# Substitutions at the interface of a nanobody and a HicB family antitoxin

The target is a HicB family antitoxin from a type II toxin-antitoxin system of Hymenobacter, possibly a single domain of it: MELTVIIQQGEDGWITGQIEQIPAVISQGRTIEELKFMLRDALALYLETQQEMTAKAYQGQAYSRESFGQLNAA

The starting binder is a nanobody (VHH) of 124 residues: QVQLQESGGGLVQAGGSLRLSCAASEHTDGIYITGWFRQAPGKEREFVAAIYVVIGKSYYADSVKGRFTISRDNAKRTQYLQMSSLKPEDTAVYYCAATEKVTSHLPESFVDYWGQGTQVTVSS

The two are predicted to dock like this:
Amino acid sequence: MELTVIIQQGEDGWITGQIEQIPAVISQGRTIEELKFMLRDALALYLETQQEMTAKAYQGQAYSRESFGQLNAA
Amino acid sequence: QVQLQESGGGLVQAGGSLRLSCAASEHTDGIYITGWFRQAPGKEREFVAAIYVVIGKSYYADSVKGRFTISRDNAKRTQYLQMSSLKPEDTAVYYCAATEKVTSHLPESFVDYWGQGTQVTVSS
């Protein structure tokens, strides 16, 4: 599975990008490469946020953790 | 709809301290980042500080690093800006801000909700 970015050119020289599969994740940059860098940073923050929210939902319950591995692309 | 209300502004002597508060009137589900901007007379509104609601990570404009601290009480849906070592150039209207976007840096254009502002005046 591949993530895709919707990219728009702004009027003030900023390029805005949004991860199509995870629409809350959005960033801007002066170049496509800067934009991708900022998006990867924002995605890491999003995943950290989701992990913390999930862990809080299990607070006070018994559970275990196991590695899931990687998803296979078809 | 999220409504943000600032409080705690006022007149303070240079070198002094002040704590601003911002309360949300309703549930803040979907808000990932809250923060503060400020606008001095005749100037553009500028970023001051932001905090990630869930993970508690914060970041600051260079001009306020070491002097200002942002914090949040999620149970009260309230964020705070503790301002210390205040200077006359900190005089501005301070606006509470919130966004449903996840981003590394919060430009003004990504803000989804604004407060009405509270005046801070630092006298020399």
């Amino acid at each position: 599975m591949e993530l895709t970015v919707i990219i728009q050119q702004g009027e003030d020289g900023w390029i805005t990008g949004q991860i199509e599969q995870i629409p809350a994740v959005i960033s801007q940059g002066r170049t496509i490469e800067e934009l991708k860098f900022m998006l990867r940073d924002a995605l890491a923050l999003y995943l950290e946020t989701q992990q913390e929210m999930t862990a809080k939902a299990y607070q006070g319950q018994a559970y275990s953790r196991e590695s899931f591995g990687q998803l296979n692309a078809a | 709809q999220v409504q943000l209300q600032e409080s705690g502004g006022g007149l303070v002597q240079a070198g002094g301290s002040l704590r601003l508060s911002c309360a949300a009137s309703e549930h803040t589900d979907g808000i990932y980042i809250t923060g503060w901007f400020r606008q001095a007379p005749g100037k553009e509104r500028e970023f001051v500080a932001a905090i990630y609601v869930v993970i508690g990570k914060s970041y600051y404009a260079d001009s306020v690093k070491g002097r200002f601290t942002i914090s949040r009480d999620n149970a009260k849906r309230t964020q705070y800006l503790q301002m210390s070592s205040l200077k006359p150039e900190d005089t501005a209207v301070y606006y509470c801000a919130a966004t449903e976007k996840v981003t590394s840096h919060l430009p003004e254009s990504f803000v989804d909700y604004w407060g009405q502002g509270t005046q801070v005046t630092v006298s020399s």

The site on the target combines a loop (P23 to V25), strand residues (T16, Q18 and I26 to Q28) and a helical surface between M38 and K56. The binder's CDR1 and CDR2 rest on the helical surface, while CDR3 spans all three elements. Numbering is sequential along each chain and follows no antibody scheme. All structures and binding effects here come from computation rather than measurement. Each mutant is made from, and compared with, the best design so far, called the template.

## 1. F110K

Binder F110, in CDR3, lies against target strand residues I26, S27 and Q28. In the prediction, F110K appears highly detrimental to binding. The mutant cannot be placed reliably on the target, plausibly because a flexible, charged lysine is a poor replacement for a ring covering I26.

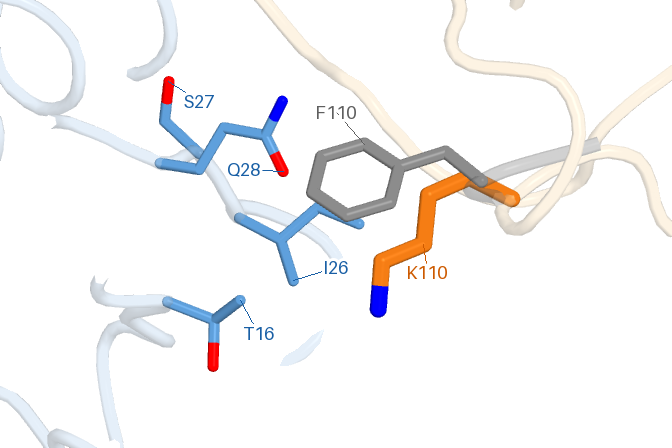
F110K is shown with the old side chain in gray, the new one in orange, and target T16, I26, S27 and Q28 in blue. Throughout, dashed lines are the polar contacts of just the one model drawn; some don't hold up in repeat predictions, and the text doesn't count them.

## 2. Y32T and T103L

Binder Y32, in CDR1, touches target T49, and binder T103, in CDR3, hydrogen-bonds to the backbone of target I26. For Y32T with T103L, the model expects binding to fall sharply. No dependable complex emerges. Threonine has less reach than tyrosine and leucine lacks a hydroxyl, so either substitution could be responsible.

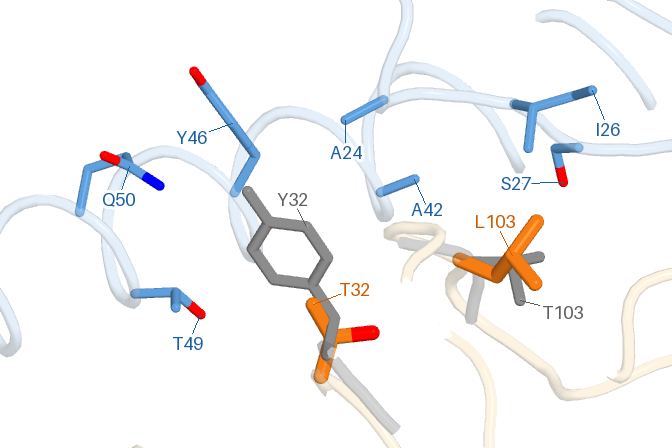
Y32T and T103L are shown with target residues including I26, S27, T49 and Q50.

## 3. I55E and S104N

Binder I55, in CDR2, rests on target E48, while binder S104, in CDR3, touches and hydrogen-bonds to target D41. The pairing of I55E and S104N is of interest because it is predicted to impair binding severely. The binding mode is unresolved. Repulsion between the new glutamate and target E48 is plausible, but cannot be separated from the effect of S104N.

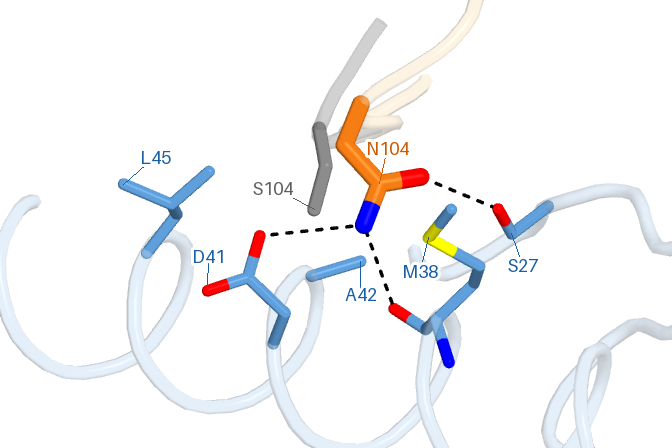
S104N is shown with target M38, D41, A42 and L45.

## 4. I55K

I55K replaces the binder isoleucine beside target E48 with a positively charged residue. This binder is predicted to underperform the template by a wide margin, and its position on the target is uncertain. Since mutants carrying either charge fare badly, the position may depend on nonpolar contact with the glutamate's methylene groups.

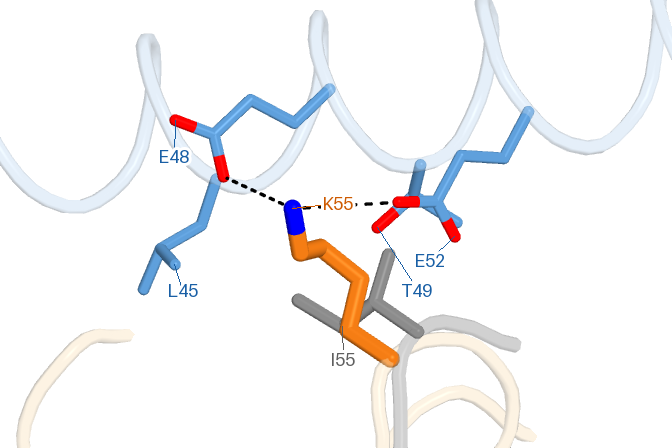
I55K is shown with target L45, E48, T49 and E52.

## 5. Y32R

Y32R exchanges the binder ring lying on target T49 for a long cationic side chain. The variant probably binds the target less well. Its contacts cannot be assigned with confidence, although the result is consistent with a preference for a flat, neutral side chain. The starting design remains the template.

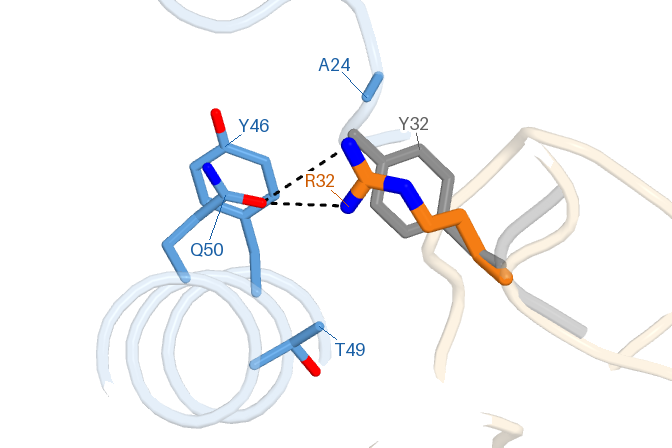
Y32R is shown with target A24, Y46, T49 and Q50.

## 6. K101Y and S104V

In CDR3, binder K101 contacts target I26, and binder S104 hydrogen-bonds to target D41. One would expect the variant with K101Y and S104V to bind more tightly than the template, and both substitutions are carried forward. The tyrosine covers target A24 as well as I26, while the valine gives up the hydrogen bond and sits against target M38, D41 and A42. Broader nonpolar contact may explain the gain, though this mutant alone cannot apportion it.

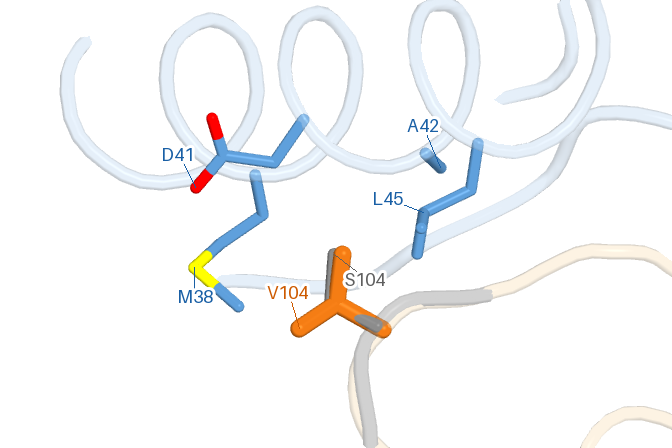
S104V is shown with target M38, D41, A42 and L45.

## 7. I33E

Binder I33, in CDR1, has no persistent contact with the target. I33E appears detrimental to predicted binding. The glutamate makes no steady contact either, so the interface offers no explanation; the charge may disturb the nanobody's own packing.

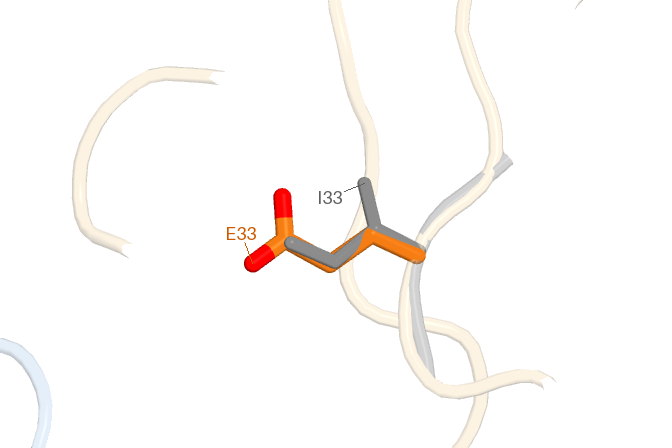
I33E is shown with no target residue close enough to draw.

## 8. Y101W and H105Y

Binder Y101 covers target A24 and I26, and binder H105 only grazes target M38. For Y101W with H105Y, the model expects binding to fall. Yet the tryptophan keeps both partners, the new tyrosine settles against M38, and binder V102 gains packing with target A24 and V25. These contacts do not account for the loss, and they show that a more extensive interface need not be favored.

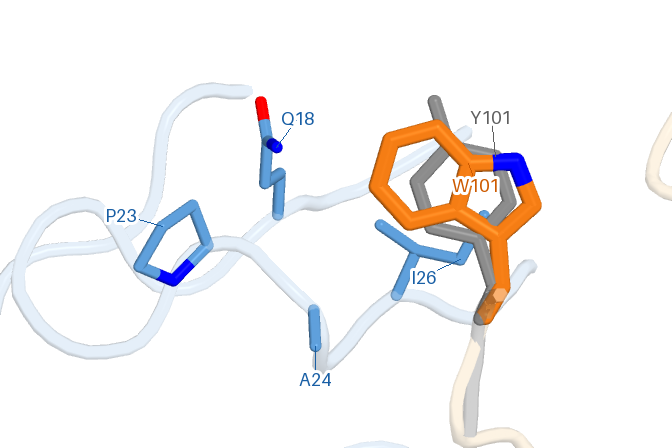
Y101W is shown with target Q18, P23, A24 and I26.

## 9. V104S and P107S

Binder V104 meets target M38, D41 and A42, and binder P107, also in CDR3, meets target Q28. V104S with P107S merits attention because it hardly moves predicted binding, and the template is retained. Binder S104 touches only D41, without its earlier hydrogen bond, and S107 just brushes Q28. Valine thus seems dispensable, which points indirectly to K101Y as the main source of the gain in mutant 6.

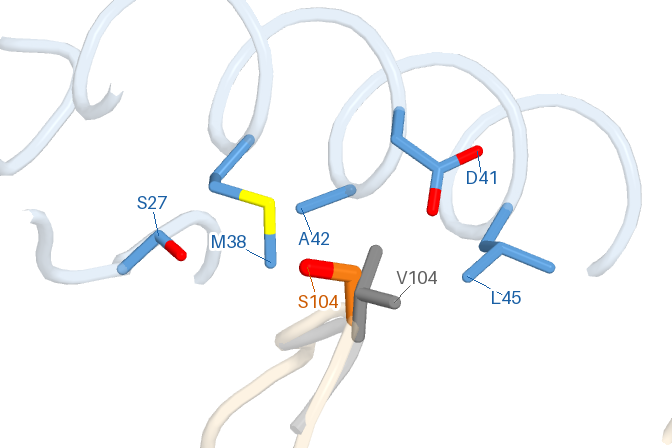
V104S is shown with target M38, D41, A42 and L45.

## 10. V54Y and F110H

Binder V54, in CDR2, sits among target T49, E52 and M53, while F110 in this template spans target T16, I26, S27 and Q28. The binder with V54Y and F110H is predicted to fall far short of the template. The tyrosine loses E52, and the histidine retains only I26. Excess bulk on the helix, a smaller and more polar ring on the strand, or both could be the cause.

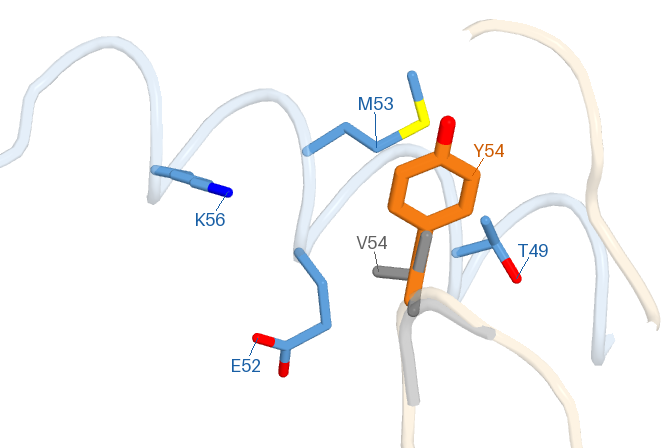
V54Y is shown with target T49, E52, M53 and K56.

## 11. P107S

Here P107S alone replaces the binder proline that leans on target Q28. The variant probably binds about as well as the template, and is not carried forward. The serine makes only marginal contact with Q28, suggesting that neither this contact nor the rigidity of proline contributes much.

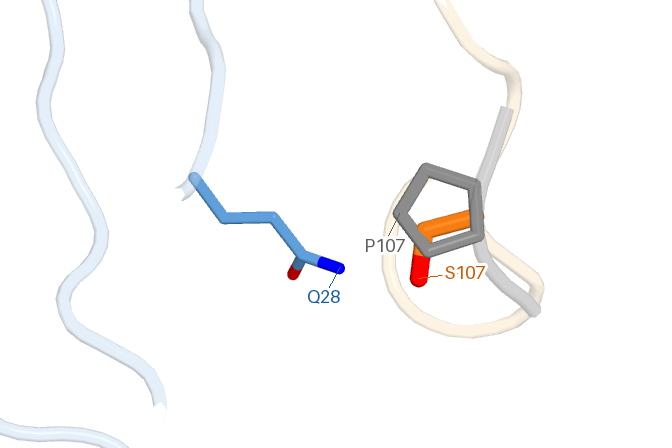
P107S is shown with target Q28.

## 12. Y101L and T103W

Binder Y101 lies over target A24 and I26, and binder T103 both touches I26 and hydrogen-bonds to its backbone. One would expect the variant with Y101L and T103W to bind far more weakly than the template. No reliable bound arrangement is found. As in mutant 2, losing the threonine hydroxyl may loosen the hold on the strand, but both cases are confounded by a second substitution.

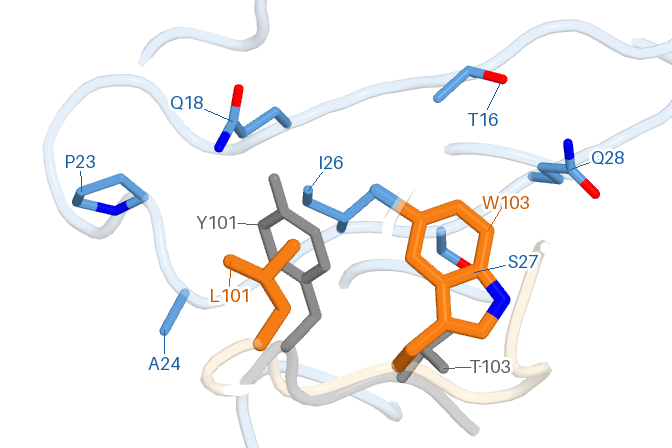
Y101L and T103W are shown with target residues including A24, I26, S27 and Q28.

## 13. V104H

V104H puts an imidazole ring where the binder valine contacts target M38, D41 and A42. The substitution appears detrimental to computed binding. The histidine keeps M38 and D41 and forms a hydrogen bond to the latter, but loses A42. Serine also lacks the A42 contact at little apparent cost, so the bulk of the ring is the likelier difficulty.

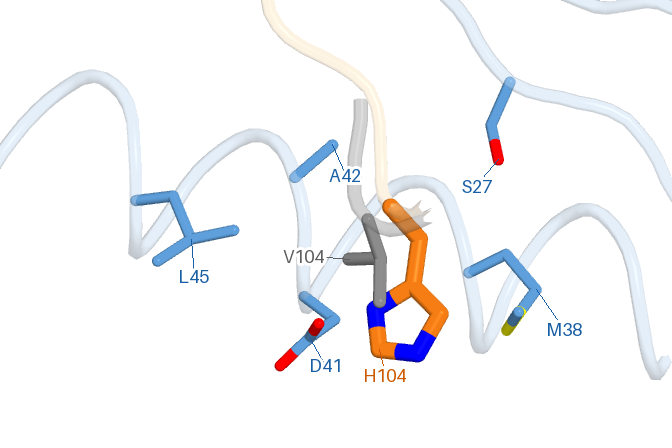
V104H is shown with target M38, D41, A42 and L45.

## 14. D112H

Binder D112, in CDR3, makes no stable contact with the target. For D112H, the model expects binding to rise, and this mutant becomes the template. The histidine also lacks a steady partner, and binder F110 loses its contact with target Q28, so the contacts leave the gain unexplained. Removing a negative charge might suit a site bearing several acidic residues, or might alter the conformation of CDR3.

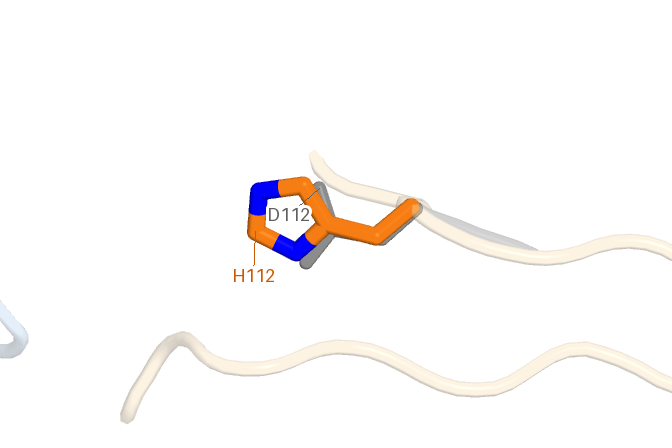
D112H is shown with no target residue close enough to draw.

## 15. V54P

Binder V54 lies against target T49, E52 and M53. V54P is informative because it impairs predicted binding. The proline keeps only M53, although binder I55 now reaches target E52. Proline probably covers the helix less fully than valine and may also constrain the CDR2 backbone.

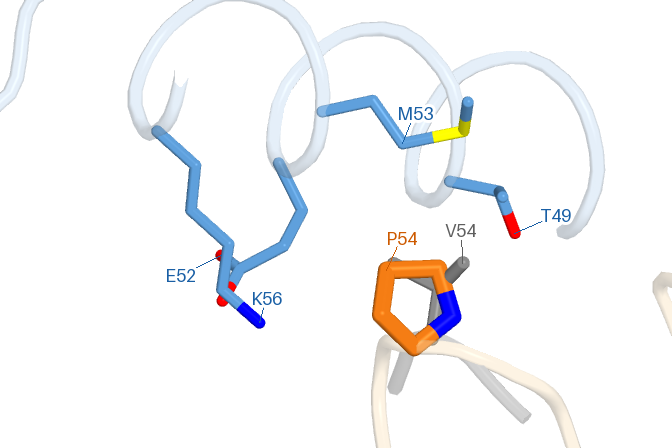
V54P is shown with target T49, E52, M53 and K56.

## 16. Y32V and I55P

In the current template, binder Y32 touches target T49 and hydrogen-bonds to target Q50, while binder I55 rests on target E48. The binder with Y32V and I55P is modelled to underperform the template greatly. The new valine has no lasting contact, the proline only skims target E48 and E52, and binder V54 loses target T49. Both CDR1 and CDR2 seem to loosen from the helix, though the share of each substitution is unknown.

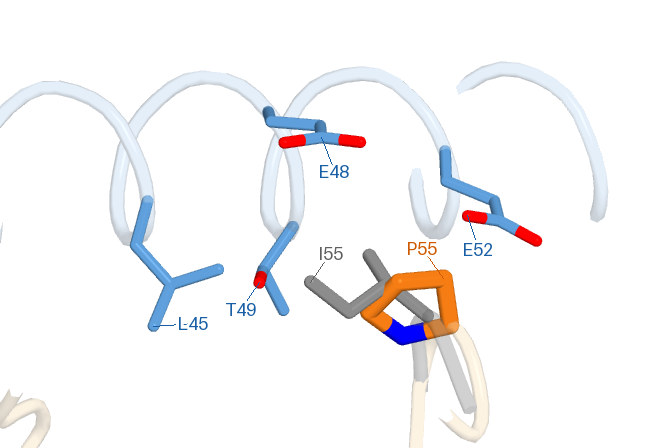
I55P is shown with target L45, E48, T49 and E52.

## 17. F110M

Binder F110 now covers target T16, I26 and S27, and F110M replaces its ring with a flexible nonpolar chain. The variant probably binds the target much worse. The methionine keeps I26 and S27 but exchanges T16 for Q28. Together with the lysine and histidine mutants, this suggests that the strand surface favors a side chain that is both flat and nonpolar.

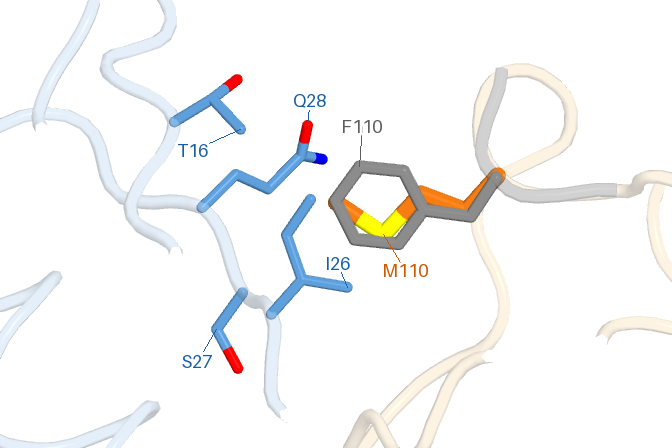
F110M is shown with target T16, I26, S27 and Q28.

## The resulting design and the target's preferences

The best design is mutant 14, which carries K101Y, S104V and D112H: QVQLQESGGGLVQAGGSLRLSCAASEHTDGIYITGWFRQAPGKEREFVAAIYVVIGKSYYADSVKGRFTISRDNAKRTQYLQMSSLKPEDTAVYYCAATEYVTVHLPESFVHYWGQGTQVTVSS

It is predicted to bind far better than the starting nanobody, although confidence in its modelled interface is only moderate.

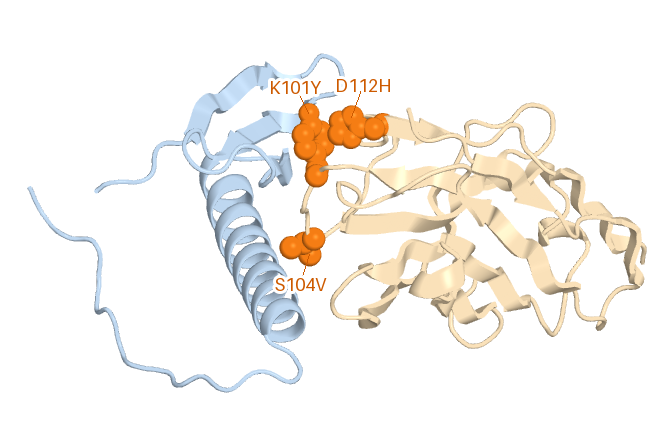
The final complex is shown with the target in pale blue, the binder in pale orange, and the side chains of K101Y, S104V and D112H as orange spheres.

The predictions favor a CDR3 organized around target I26. Binder V102, never substituted, makes backbone hydrogen bonds with target A24 and I26 and contacts L45 and Y46. Phenylalanine is strongly preferred at binder position 110, where even methionine is costly. Tyrosine at 101 and threonine at 103, which finally hydrogen-bonds to target I26 and S27, also seem favored, though that evidence comes from double mutants. Binder position 104 suits a small residue such as valine or serine, and 107 accepts proline or serine.

On the target helix, the predictions favor binder Y32 against T49 and Q50, with the branched nonpolar V54 and I55 covering the stretch from target E48 to M53. Binder Y52 contacts target L45 but is untested. Outside the direct contacts, histidine is preferred to aspartate at binder position 112. The changes to avoid in the binder, on these predictions, are charged residues at 32, 33, 55 and 110, proline at 54 and possibly 55, and added bulk at 104 and possibly 103.